# Antibody variants against the Clp R domain of ClpB

An asparagine near the C-terminal end of the target stood out in the modelled site, with aromatic and polar residues from two heavy-chain loops gathered around it. The target was the Clp R domain of the chaperone ClpB from Rickettsia prowazekii, and the binder was an antibody Fv. All structures and effects on binding described here were computed, not measured.

Target sequence: IDKFTAHAKSVIANHQSLAIKNDHQQILPLHLLSSLLSEETGIIQALINNIGGNINLLKDQVQLELNKIPKIQVDGGGQIYYSAEDLKVLEKSSSIAKDSGDSFVTIERIFEALTYDNTIAGKILTNNGINSKKLATAILHLRKG

Starting design: VH: QVQLQESGPGLVKPSETLSLTCTVSGFLSFGSQYHWVRQAPGKGLEWLGVIFSFGSSYYNTPFTSRLTISVDTSKNQFSLKLSSVTAADTAVYYCARGEQFVFEHWGQGTLVTVSS VL: EIVLTQSPDFQSVTPKEKVTITCRASQSVESWLHWYQQKPDQSPKLLIKHAKTLQSGIPSRFSGSGSGTDFTLTINSLEAEDAATYYCQQGYVSQVTFGQGTKLEIK

Computed backbone of the complex, before any changes:
Amino acid sequence: IDKFTAHAKSVIANHQSLAIKNDHQQILPLHLLSSLLSEETGIIQALINNIGGNINLLKDQVQLELNKIPKIQVDGGGQIYYSAEDLKVLEKSSSIAKDSGDSFVTIERIFEALTYDNTIAGKILTNNGINSKKLATAILHLRKG
Amino acid sequence: QVQLQESGPGLVKPSETLSLTCTVSGFLSFGSQYHWVRQAPGKGLEWLGVIFSFGSSYYNTPFTSRLTISVDTSKNQFSLKLSSVTAADTAVYYCARGEQFVFEHWGQGTLVTVSS
Amino acid sequence: EIVLTQSPDFQSVTPKEKVTITCRASQSVESWLHWYQQKPDQSPKLLIKHAKTLQSGIPSRFSGSGSGTDFTLTINSLEAEDAATYYCQQGYVSQVTFGQGTKLEIK
Repeated sequence: IDKFTAHAKSVIANHQSLAIKNDHQQILPLHLLSSLLSEETGIIQALINNIGGNINLLKDQVQLELNKIPKIQVDGGGQIYYSAEDLKVLEKSSSIAKDSGDSFVTIERIFEALTYDNTIAGKILTNNGINSKKLATAILHLRKG
Repeated sequence: QVQLQESGPGLVKPSETLSLTCTVSGFLSFGSQYHWVRQAPGKGLEWLGVIFSFGSSYYNTPFTSRLTISVDTSKNQFSLKLSSVTAADTAVYYCARGEQFVFEHWGQGTLVTVSS
Repeated sequence: EIVLTQSPDFQSVTPKEKVTITCRASQSVESWLHWYQQKPDQSPKLLIKHAKTLQSGIPSRFSGSGSGTDFTLTINSLEAEDAATYYCQQGYVSQVTFGQGTKLEIK
């Protein structure tokens, strides 16, 4: 299962663009989380609300952590790269989708994959009550409705 | 039950650094946030900042240049340093613990007076 | 900054009366508004979280209502021990703010 949905591809493209716009050398799980929290379908917001989380507080925390990343002046535009941590999250999302019987990797599986991550993005989520168990349950609930 | 206890000097000279420690019974919970809040005599509550057990901290905007909050998970403590104090920093200082920025547990508070 | 404005600043009240305290936010905080009671020389105590959820151990005479920008704390039949200062607080964003406080005294 190597195929992402159109919405997942959009989130992935947006998180790359976010890193570029902020002059960050690496594309990080933190950028991915930022893009998921701002995605236009409302699925991520609905999952957070179902768990009882505060999406605005999450957005604030992500922005505050993004502001701490050193800015790098990049000549020629080809120096930015995906971090190993970010690639690991994307691989995990494919694994979760496959194990769940999904035909495509969705944005909610990318979001779920972040909860297993040991970077600042995963810590923000789990510290705010968005853990893998609650999120897996919320995804099941969302898909039944 | 979670208990929090503030400790530190009750008197600090102007221009010096106010330094306080909060000790949390048990351990610093990963799912909680640890805050400092102060209250000048006869005045309301003023949030100073928060730290997470994993070391990230966020400060109330007017204090960003003077305030440092730190955590020592091995000692179950988090600390406040406020530099360049004036008489306006005289207050009762509370540490607090909460989830989703709801302050469910508070220390007893400690009065810090800034005076020469 | 989200400013929380409480009303009234001060109220002298008779026991057994119904007391209403309001908190108005300068912008929507949805339901992320919390109420605290502070008695003289004591730490604040959480009464109500998420606008409406009464904390364990708090008497049922306390209730909260509202969402968005307008919130109300109600004490349905005032007891003498309810003489205190009451604060609202928003946790909608990381820049936490408190209302200025409402002091209740017994007549």

Numbering runs sequentially along each chain, not by an antibody scheme. The asparagine was Asn127, and the largely helical site extended from it across Gln61 and Asp60 to a loop formed by Gly52, Gly53 and Asn54. Each candidate was built on and compared with the baseline, the best design up to that point.

## The Asn127 helix and the Gly52–Asn54 loop

The first candidate combined heavy-chain F30D with light-chain E30D/W32Y. Heavy-chain Phe30 had rested against the target's Lys123, Thr126 and Asn127, with a backbone hydrogen bond to Asn127. Light-chain Glu30 had grazed Asn56, and Trp32 had covered Gly53 and Asn54. The modelled interaction got much weaker. No reliable pose emerged, so contacts could not explain the loss.

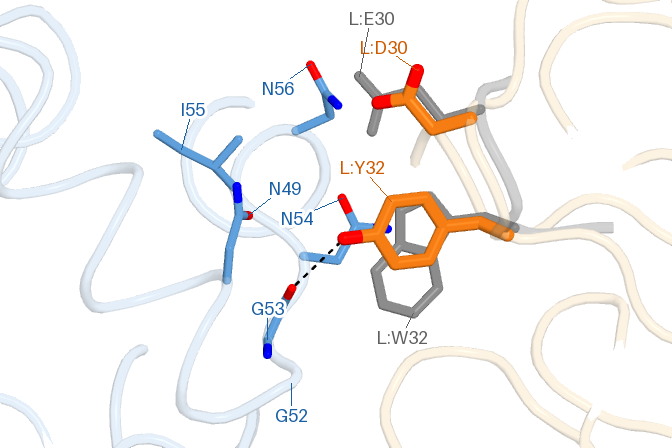
Light-chain W32Y and E30D are shown near target Gly53, Asn54 and Asn56, with old side chains gray, new ones orange and target residues blue. Only one of the repeated predictions is pictured each time, with dashes for its possible hydrogen bonds; the text follows the consensus of the predictions, so the two can differ.

Heavy-chain Q33A/Q100V came with light-chain W32I. Gln33 had hydrogen-bonded to target Asn127 and Gln100 to the backbone of Gly52, beside the stretch that Trp32 covered. This candidate was far inferior by the score and could not be placed with confidence. Aliphatic side chains cannot make those hydrogen bonds, though no single mutation could be blamed.

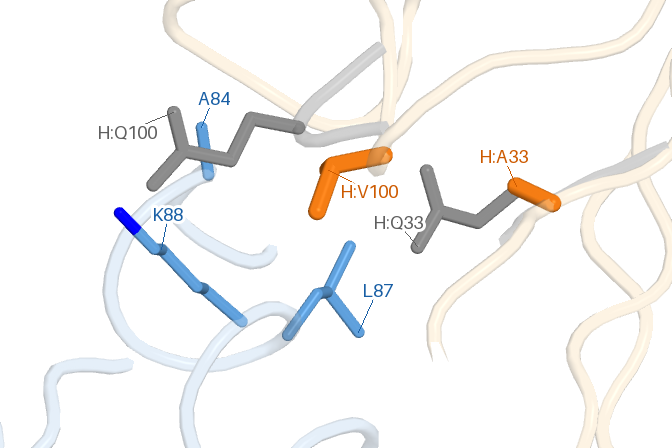
Heavy-chain Q100V and Q33A appear near target Ala84, Leu87 and Lys88, with the old binder laid onto the new pose.

Light-chain V93T altered a valine that only brushed the target's Leu57 and Asp60. The score was essentially unchanged, and the baseline stayed. Threonine, similar in size and branching, made the same marginal contacts, while light-chain Tyr92 lost its backbone hydrogen bond to Asn54.

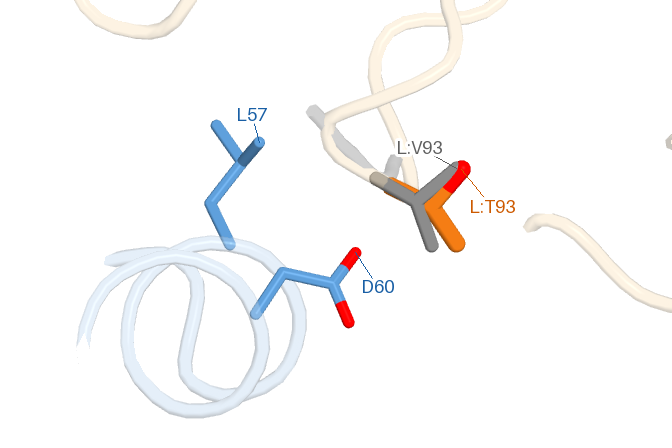
Light-chain V93T is shown beside target Leu57 and Asp60.

Next, heavy-chain F30D/F52G and light-chain W32N replaced three aromatic residues. On the target, Phe30 had lain against the Asn127 helix, Phe52 against Gln61 and Asn127, and Trp32 against Gly53 and Asn54. A much weaker modelled interaction followed, with no dependable pose. Removing so much packing surface at once was a plausible cause.

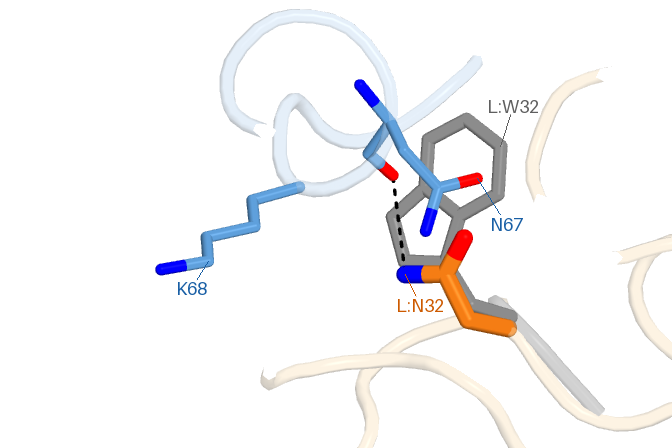
Light-chain W32N appears near target Asn67 and Lys68, with the old binder overlaid on the new pose.

Light-chain W32Y was then tried alone, changing only the ring over target Gly53 and Asn54. It was far inferior by the score, and its placement was uncertain. Glycine leaves the backbone exposed to a flat partner, and the broad indole of tryptophan probably covered it better than tyrosine could.

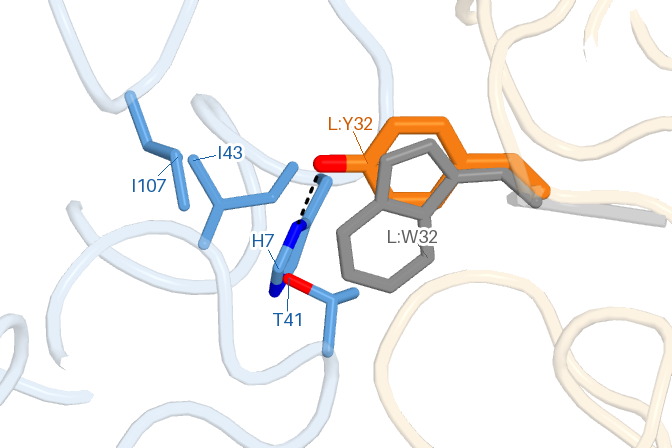
Light-chain W32Y appears near target His7, Thr41 and Ile43, with the old binder superimposed on the new pose.

Heavy-chain Q100L joined light-chain W32L/S94H. Gln100 and Trp32 had both engaged the target's glycine loop, and the Ser94 backbone had hydrogen-bonded to Asp60. The modelled interaction weakened greatly, leaving no trustworthy pose. Losing the tryptophan may have been enough, so little could be learned about the other two mutations.

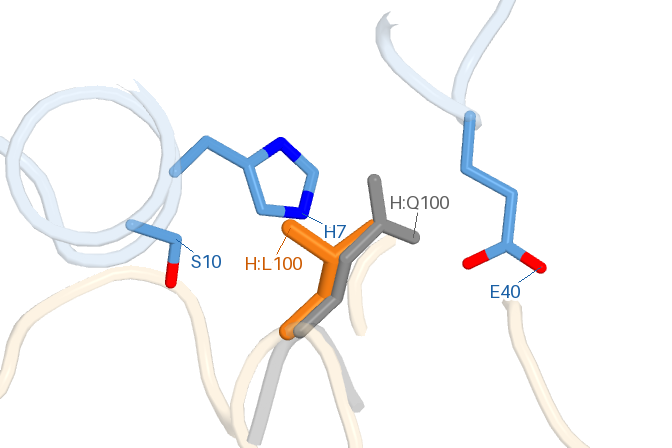
Heavy-chain Q100L is drawn near target His7, Ser10 and Glu40, with the old binder laid onto the new pose.

## The CDR3 loops and their neighbours

Light-chain E30N/Y92S/S94H changed the residues facing target Asn56 and Asp60. Glu30 had skimmed Asn56, Tyr92 had packed and hydrogen-bonded there, and the backbones of Tyr92 and Ser94 had bonded to Asn54 and Asp60, respectively. By the score, the result was far inferior. No convincing pose was found. Loss of the tyrosine ring may have contributed, but it was not tested separately.

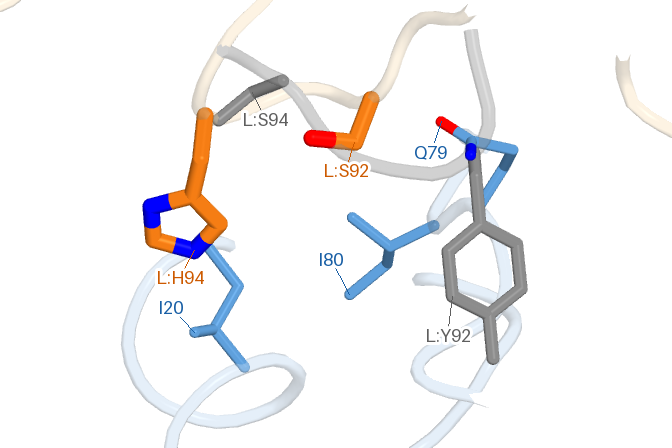
Light-chain Y92S and S94H appear near target Ile20, Gln79 and Ile80, with the old binder overlaid on the new pose.

Heavy-chain Q100G removed the side chain that hydrogen-bonded to the backbone of target Gly52. The modelled interaction became much weaker. Glycine made only slight contact with Leu57, and heavy-chain Phe30 lost its packing, although Gln33 gained a bond to the Asn127 backbone. The glutamine probably anchored CDR-H3 to the target loop, and glycine may also have made CDR-H3 more flexible.

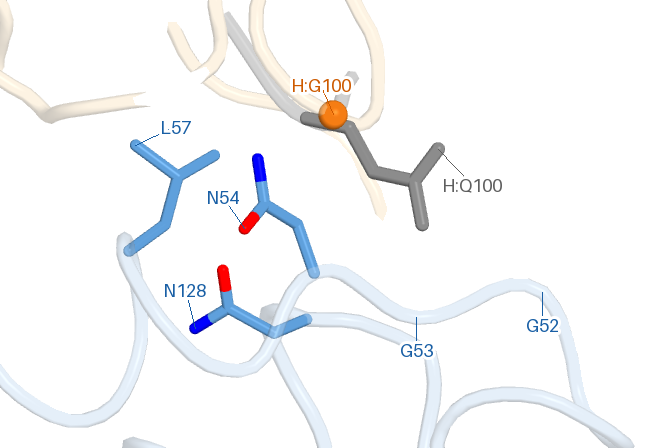
Heavy-chain Q100G is shown with target Gly52, Gly53, Asn54, Leu57 and Asn128.

Heavy-chain F54R was paired with light-chain W32H/Y92Q. Phe54 had sat against the target's Ile120, Lys123 and Asn127, while Trp32 and Tyr92 had engaged Gly53, Asn54 and Asn56. The candidate was inferior by the score. The antibody adopted a different pose, with Arg54 hydrogen-bonding to target Ser10 and Asn14 and packing against Ala13 and Ser17. Light-chain His32 and Gln92 merely grazed Leu87 and Tyr81. Losing large rings at both ends of the interface may have loosened the original fit.

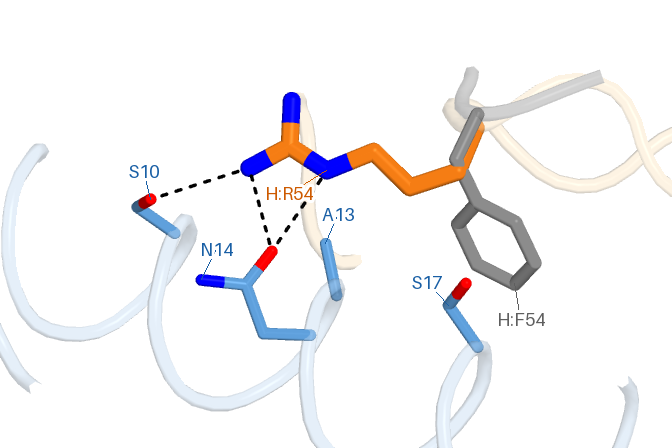
Heavy-chain F54R appears among target Ser10, Ala13, Asn14 and Ser17, with the old binder superimposed on the new pose.

Heavy-chain G31H/S56K and light-chain G91I enlarged three small residues. Gly31 had just reached target Asn127, Ser56 had hydrogen-bonded to Glu65, and the Gly91 backbone had bonded to Asn54. The modelled interaction got far weaker, and the pose was unreliable. Crowding where the glycines had been was one possible explanation.

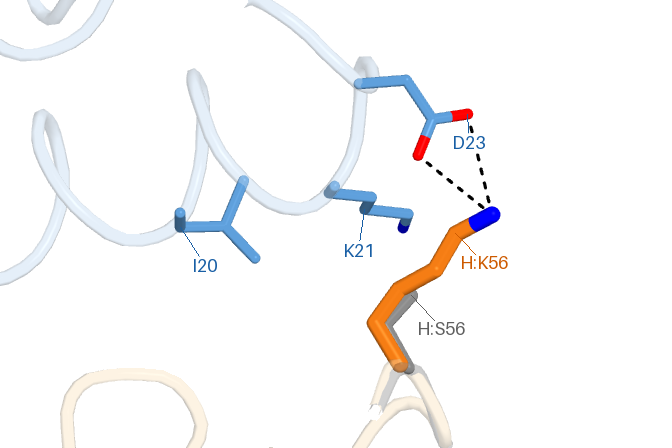
Heavy-chain S56K is drawn near target Ile20, Lys21 and Asp23, with the old binder laid onto the new pose.

## CDR-H1 and CDR-H2 along the helices

Heavy-chain F30E replaced the ring lying on target Lys123, Thr126 and Asn127. The modelled interaction got stronger, and this candidate became the baseline. Glu30 made only faint contact with Asn127, so the contacts did not explain the gain. A negative charge near Lys123 may have helped. The shorter aspartate had been tried only alongside mutations of light-chain Trp32, which prevented a fair comparison.

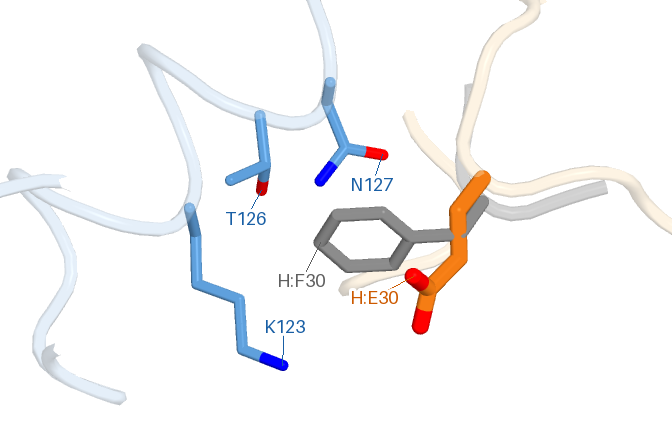
Heavy-chain F30E is shown beside target Lys123, Thr126 and Asn127.

On that background, heavy-chain S56K alone replaced the serine bonded to target Glu65. It proved inferior by the score. Lysine might have been expected to pair with Glu65, but the pose changed, and it formed a salt bridge with Asp23 and packed against Ile20. The original position probably suited a short hydrogen-bonding side chain better.

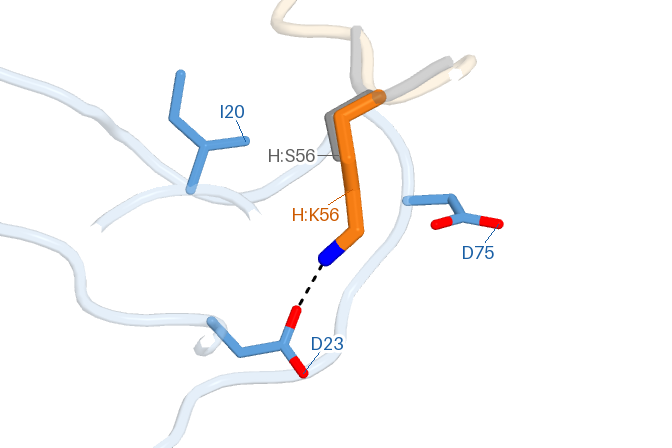
Heavy-chain S56K appears near target Ile20, Asp23 and Asp75, with the old binder overlaid on the new pose.

Heavy-chain F54N accompanied light-chain W32H/V93N. Phe54 had contacted target Ile120, Lys123 and Asn127, Trp32 had covered the glycine loop, and Val93 by now leaned on Asp60. The modelled interaction weakened. Heavy-chain Asn54 hydrogen-bonded to Asn127, light-chain His32 bonded to the target's Asn54, and Asn93 stayed against Asp60. Heavy-chain Ser56 switched from Glu65 to Asn127. The new polar contacts apparently did not repay the lost aromatic packing.

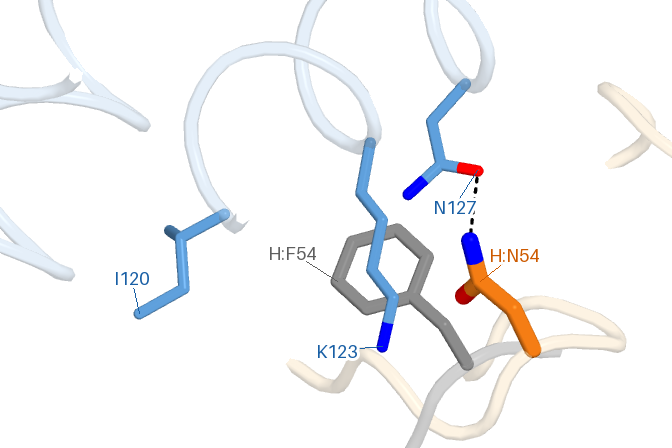
Heavy-chain F54N is shown with target Ile120, Lys123 and Asn127.

## Around Asn56, Leu57 and Asp60

Light-chain V93K exchanged the valine resting on target Asp60 for lysine. The candidate was far superior by the score and became the baseline, retaining heavy-chain F30E. Lys93 also packed against Asp60, light-chain Glu30 gained a hydrogen bond to Asn56, and Tyr92 formed a backbone-to-backbone bond with Leu57. A long, positive side chain probably complemented the acidic Asp60, although no salt bridge was modelled.

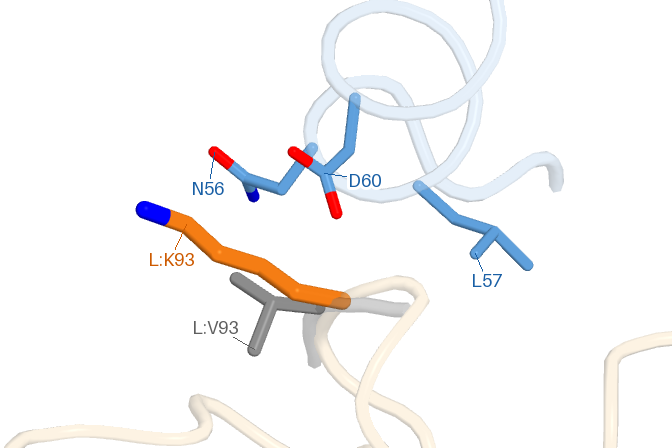
Light-chain V93K is shown beside target Asn56, Leu57 and Asp60.

Heavy-chain S32Y/F52T/F101L followed. The Ser32 backbone had bonded to target Asn127, Phe52 had packed against that residue, and Phe101 had rested on Leu57. The modelled interaction strengthened, and all three mutations were carried forward. Tyr32 kept the backbone bond, Thr52 scarcely reached Asn127, and Leu101 preserved the hydrophobic contact with Leu57. Heavy-chain Glu30 gained packing and a salt bridge with Lys123, and Gln33 settled against Asn127, while light-chain Tyr92 lost its bonds to Asn56 and Leu57. CDR-H1 may have seated better, but no one mutation could be credited.

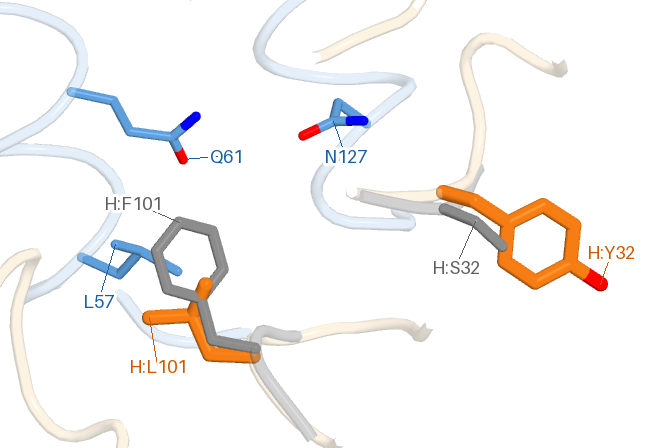
Heavy-chain F101L and S32Y are shown with target Leu57, Gln61 and Asn127.

Light-chain W32Y was repeated on this baseline, where the tryptophan still covered target Gly53 and Asn54. The modelled interaction got weaker. Tyrosine hydrogen-bonded to the Gly53 backbone and packed only against Asn54. Other hydrogen bonds appeared, but heavy-chain Glu30 lost its salt bridge with Lys123. Both single-mutation tests suggested that this loop favored the larger ring.

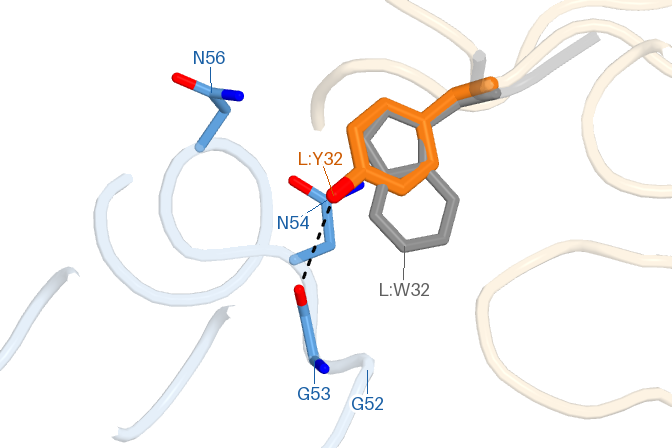
Light-chain W32Y is shown with target Gly52, Gly53, Asn54 and Asn56.

Light-chain K93E reversed the charge of the lysine, which now lay against target Asn56 and Asp60. The result was inferior by the score. Glu93 put a negative charge close to Asp60, making repulsion a likely contributor. Light-chain Glu30 also lost its bond to Asn56 and heavy-chain Phe54 its contact with Ile124, although light-chain Tyr92 regained its bond to Asn56.

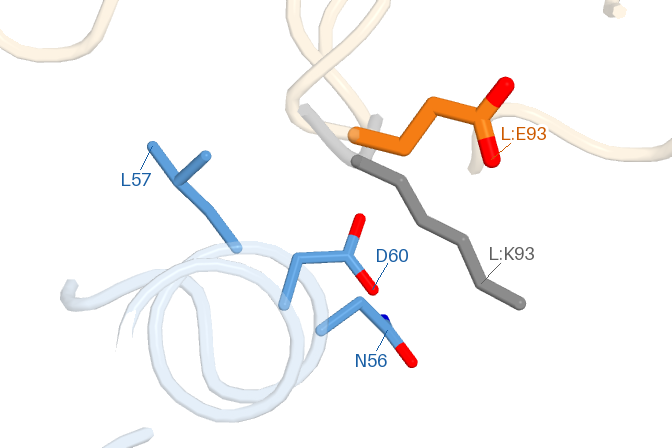
Light-chain K93E is drawn next to target Asn56, Leu57 and Asp60.

Light-chain K93T put a short, neutral residue in place of the same lysine on target Asn56 and Asp60. A weaker modelled interaction resulted. Threonine only skimmed Leu57 and Asp60, and the same Glu30 and Phe54 contacts disappeared. Avoiding repulsion was evidently not enough, and the lysine's reach or charge seemed to contribute in its own right.

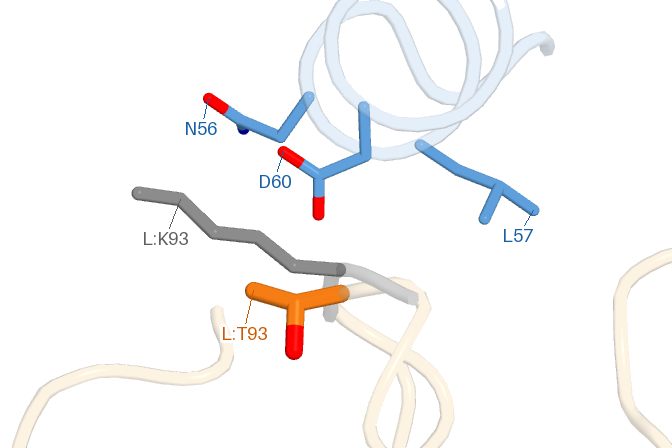
Light-chain K93T is shown near target Asn56, Leu57 and Asp60.

## The interface as a whole

The best design carried heavy-chain F30E/S32Y/F52T/F101L and light-chain V93K. It was far superior to the start by the score, and its interface was predicted with confidence.

Final design: VH: QVQLQESGPGLVKPSETLSLTCTVSGFLSEGYQYHWVRQAPGKGLEWLGVITSFGSSYYNTPFTSRLTISVDTSKNQFSLKLSSVTAADTAVYYCARGEQLVFEHWGQGTLVTVSS VL: EIVLTQSPDFQSVTPKEKVTITCRASQSVESWLHWYQQKPDQSPKLLIKHAKTLQSGIPSRFSGSGSGTDFTLTINSLEAEDAATYYCQQGYKSQVTFGQGTKLEIK

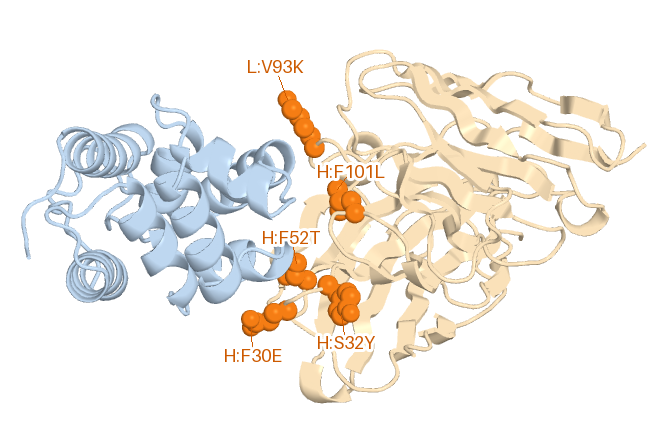
The final complex is shown with the target pale blue, the binder pale orange and the side chains that differ from the start as orange spheres.

The predictions most clearly favored three side chains: tryptophan at light-chain 32 over target Gly53 and Asn54, glutamine at heavy-chain 100 reaching the Gly52 backbone, and lysine at light-chain 93 beside Asn56 and Asp60. Backbone hydrogen bonds from light-chain Gly91, Tyr92 and Ser94 to Asn54 and Asp60 completed that side.

On the heavy-chain side, they favored glutamate over phenylalanine at position 30, near target Lys123, and a small serine at 56, facing Glu65. The best model also surrounded Asn127 with CDR-H1 hydrogen bonds and kept aromatic Phe54 on the Ile120 and Ile124 patch, Tyr58 on Gln61 and Leu64, and hydrophobic Leu101 on Leu57, though these were not tested singly.

The predictions disfavored shrinking light-chain Trp32, stripping the side chain from heavy-chain Gln100, placing an acidic or short residue at light-chain 93, and putting lysine at heavy-chain 56. Extra hydrogen bonds did not appear to compensate for lost aromatic cover on the target's glycine loop.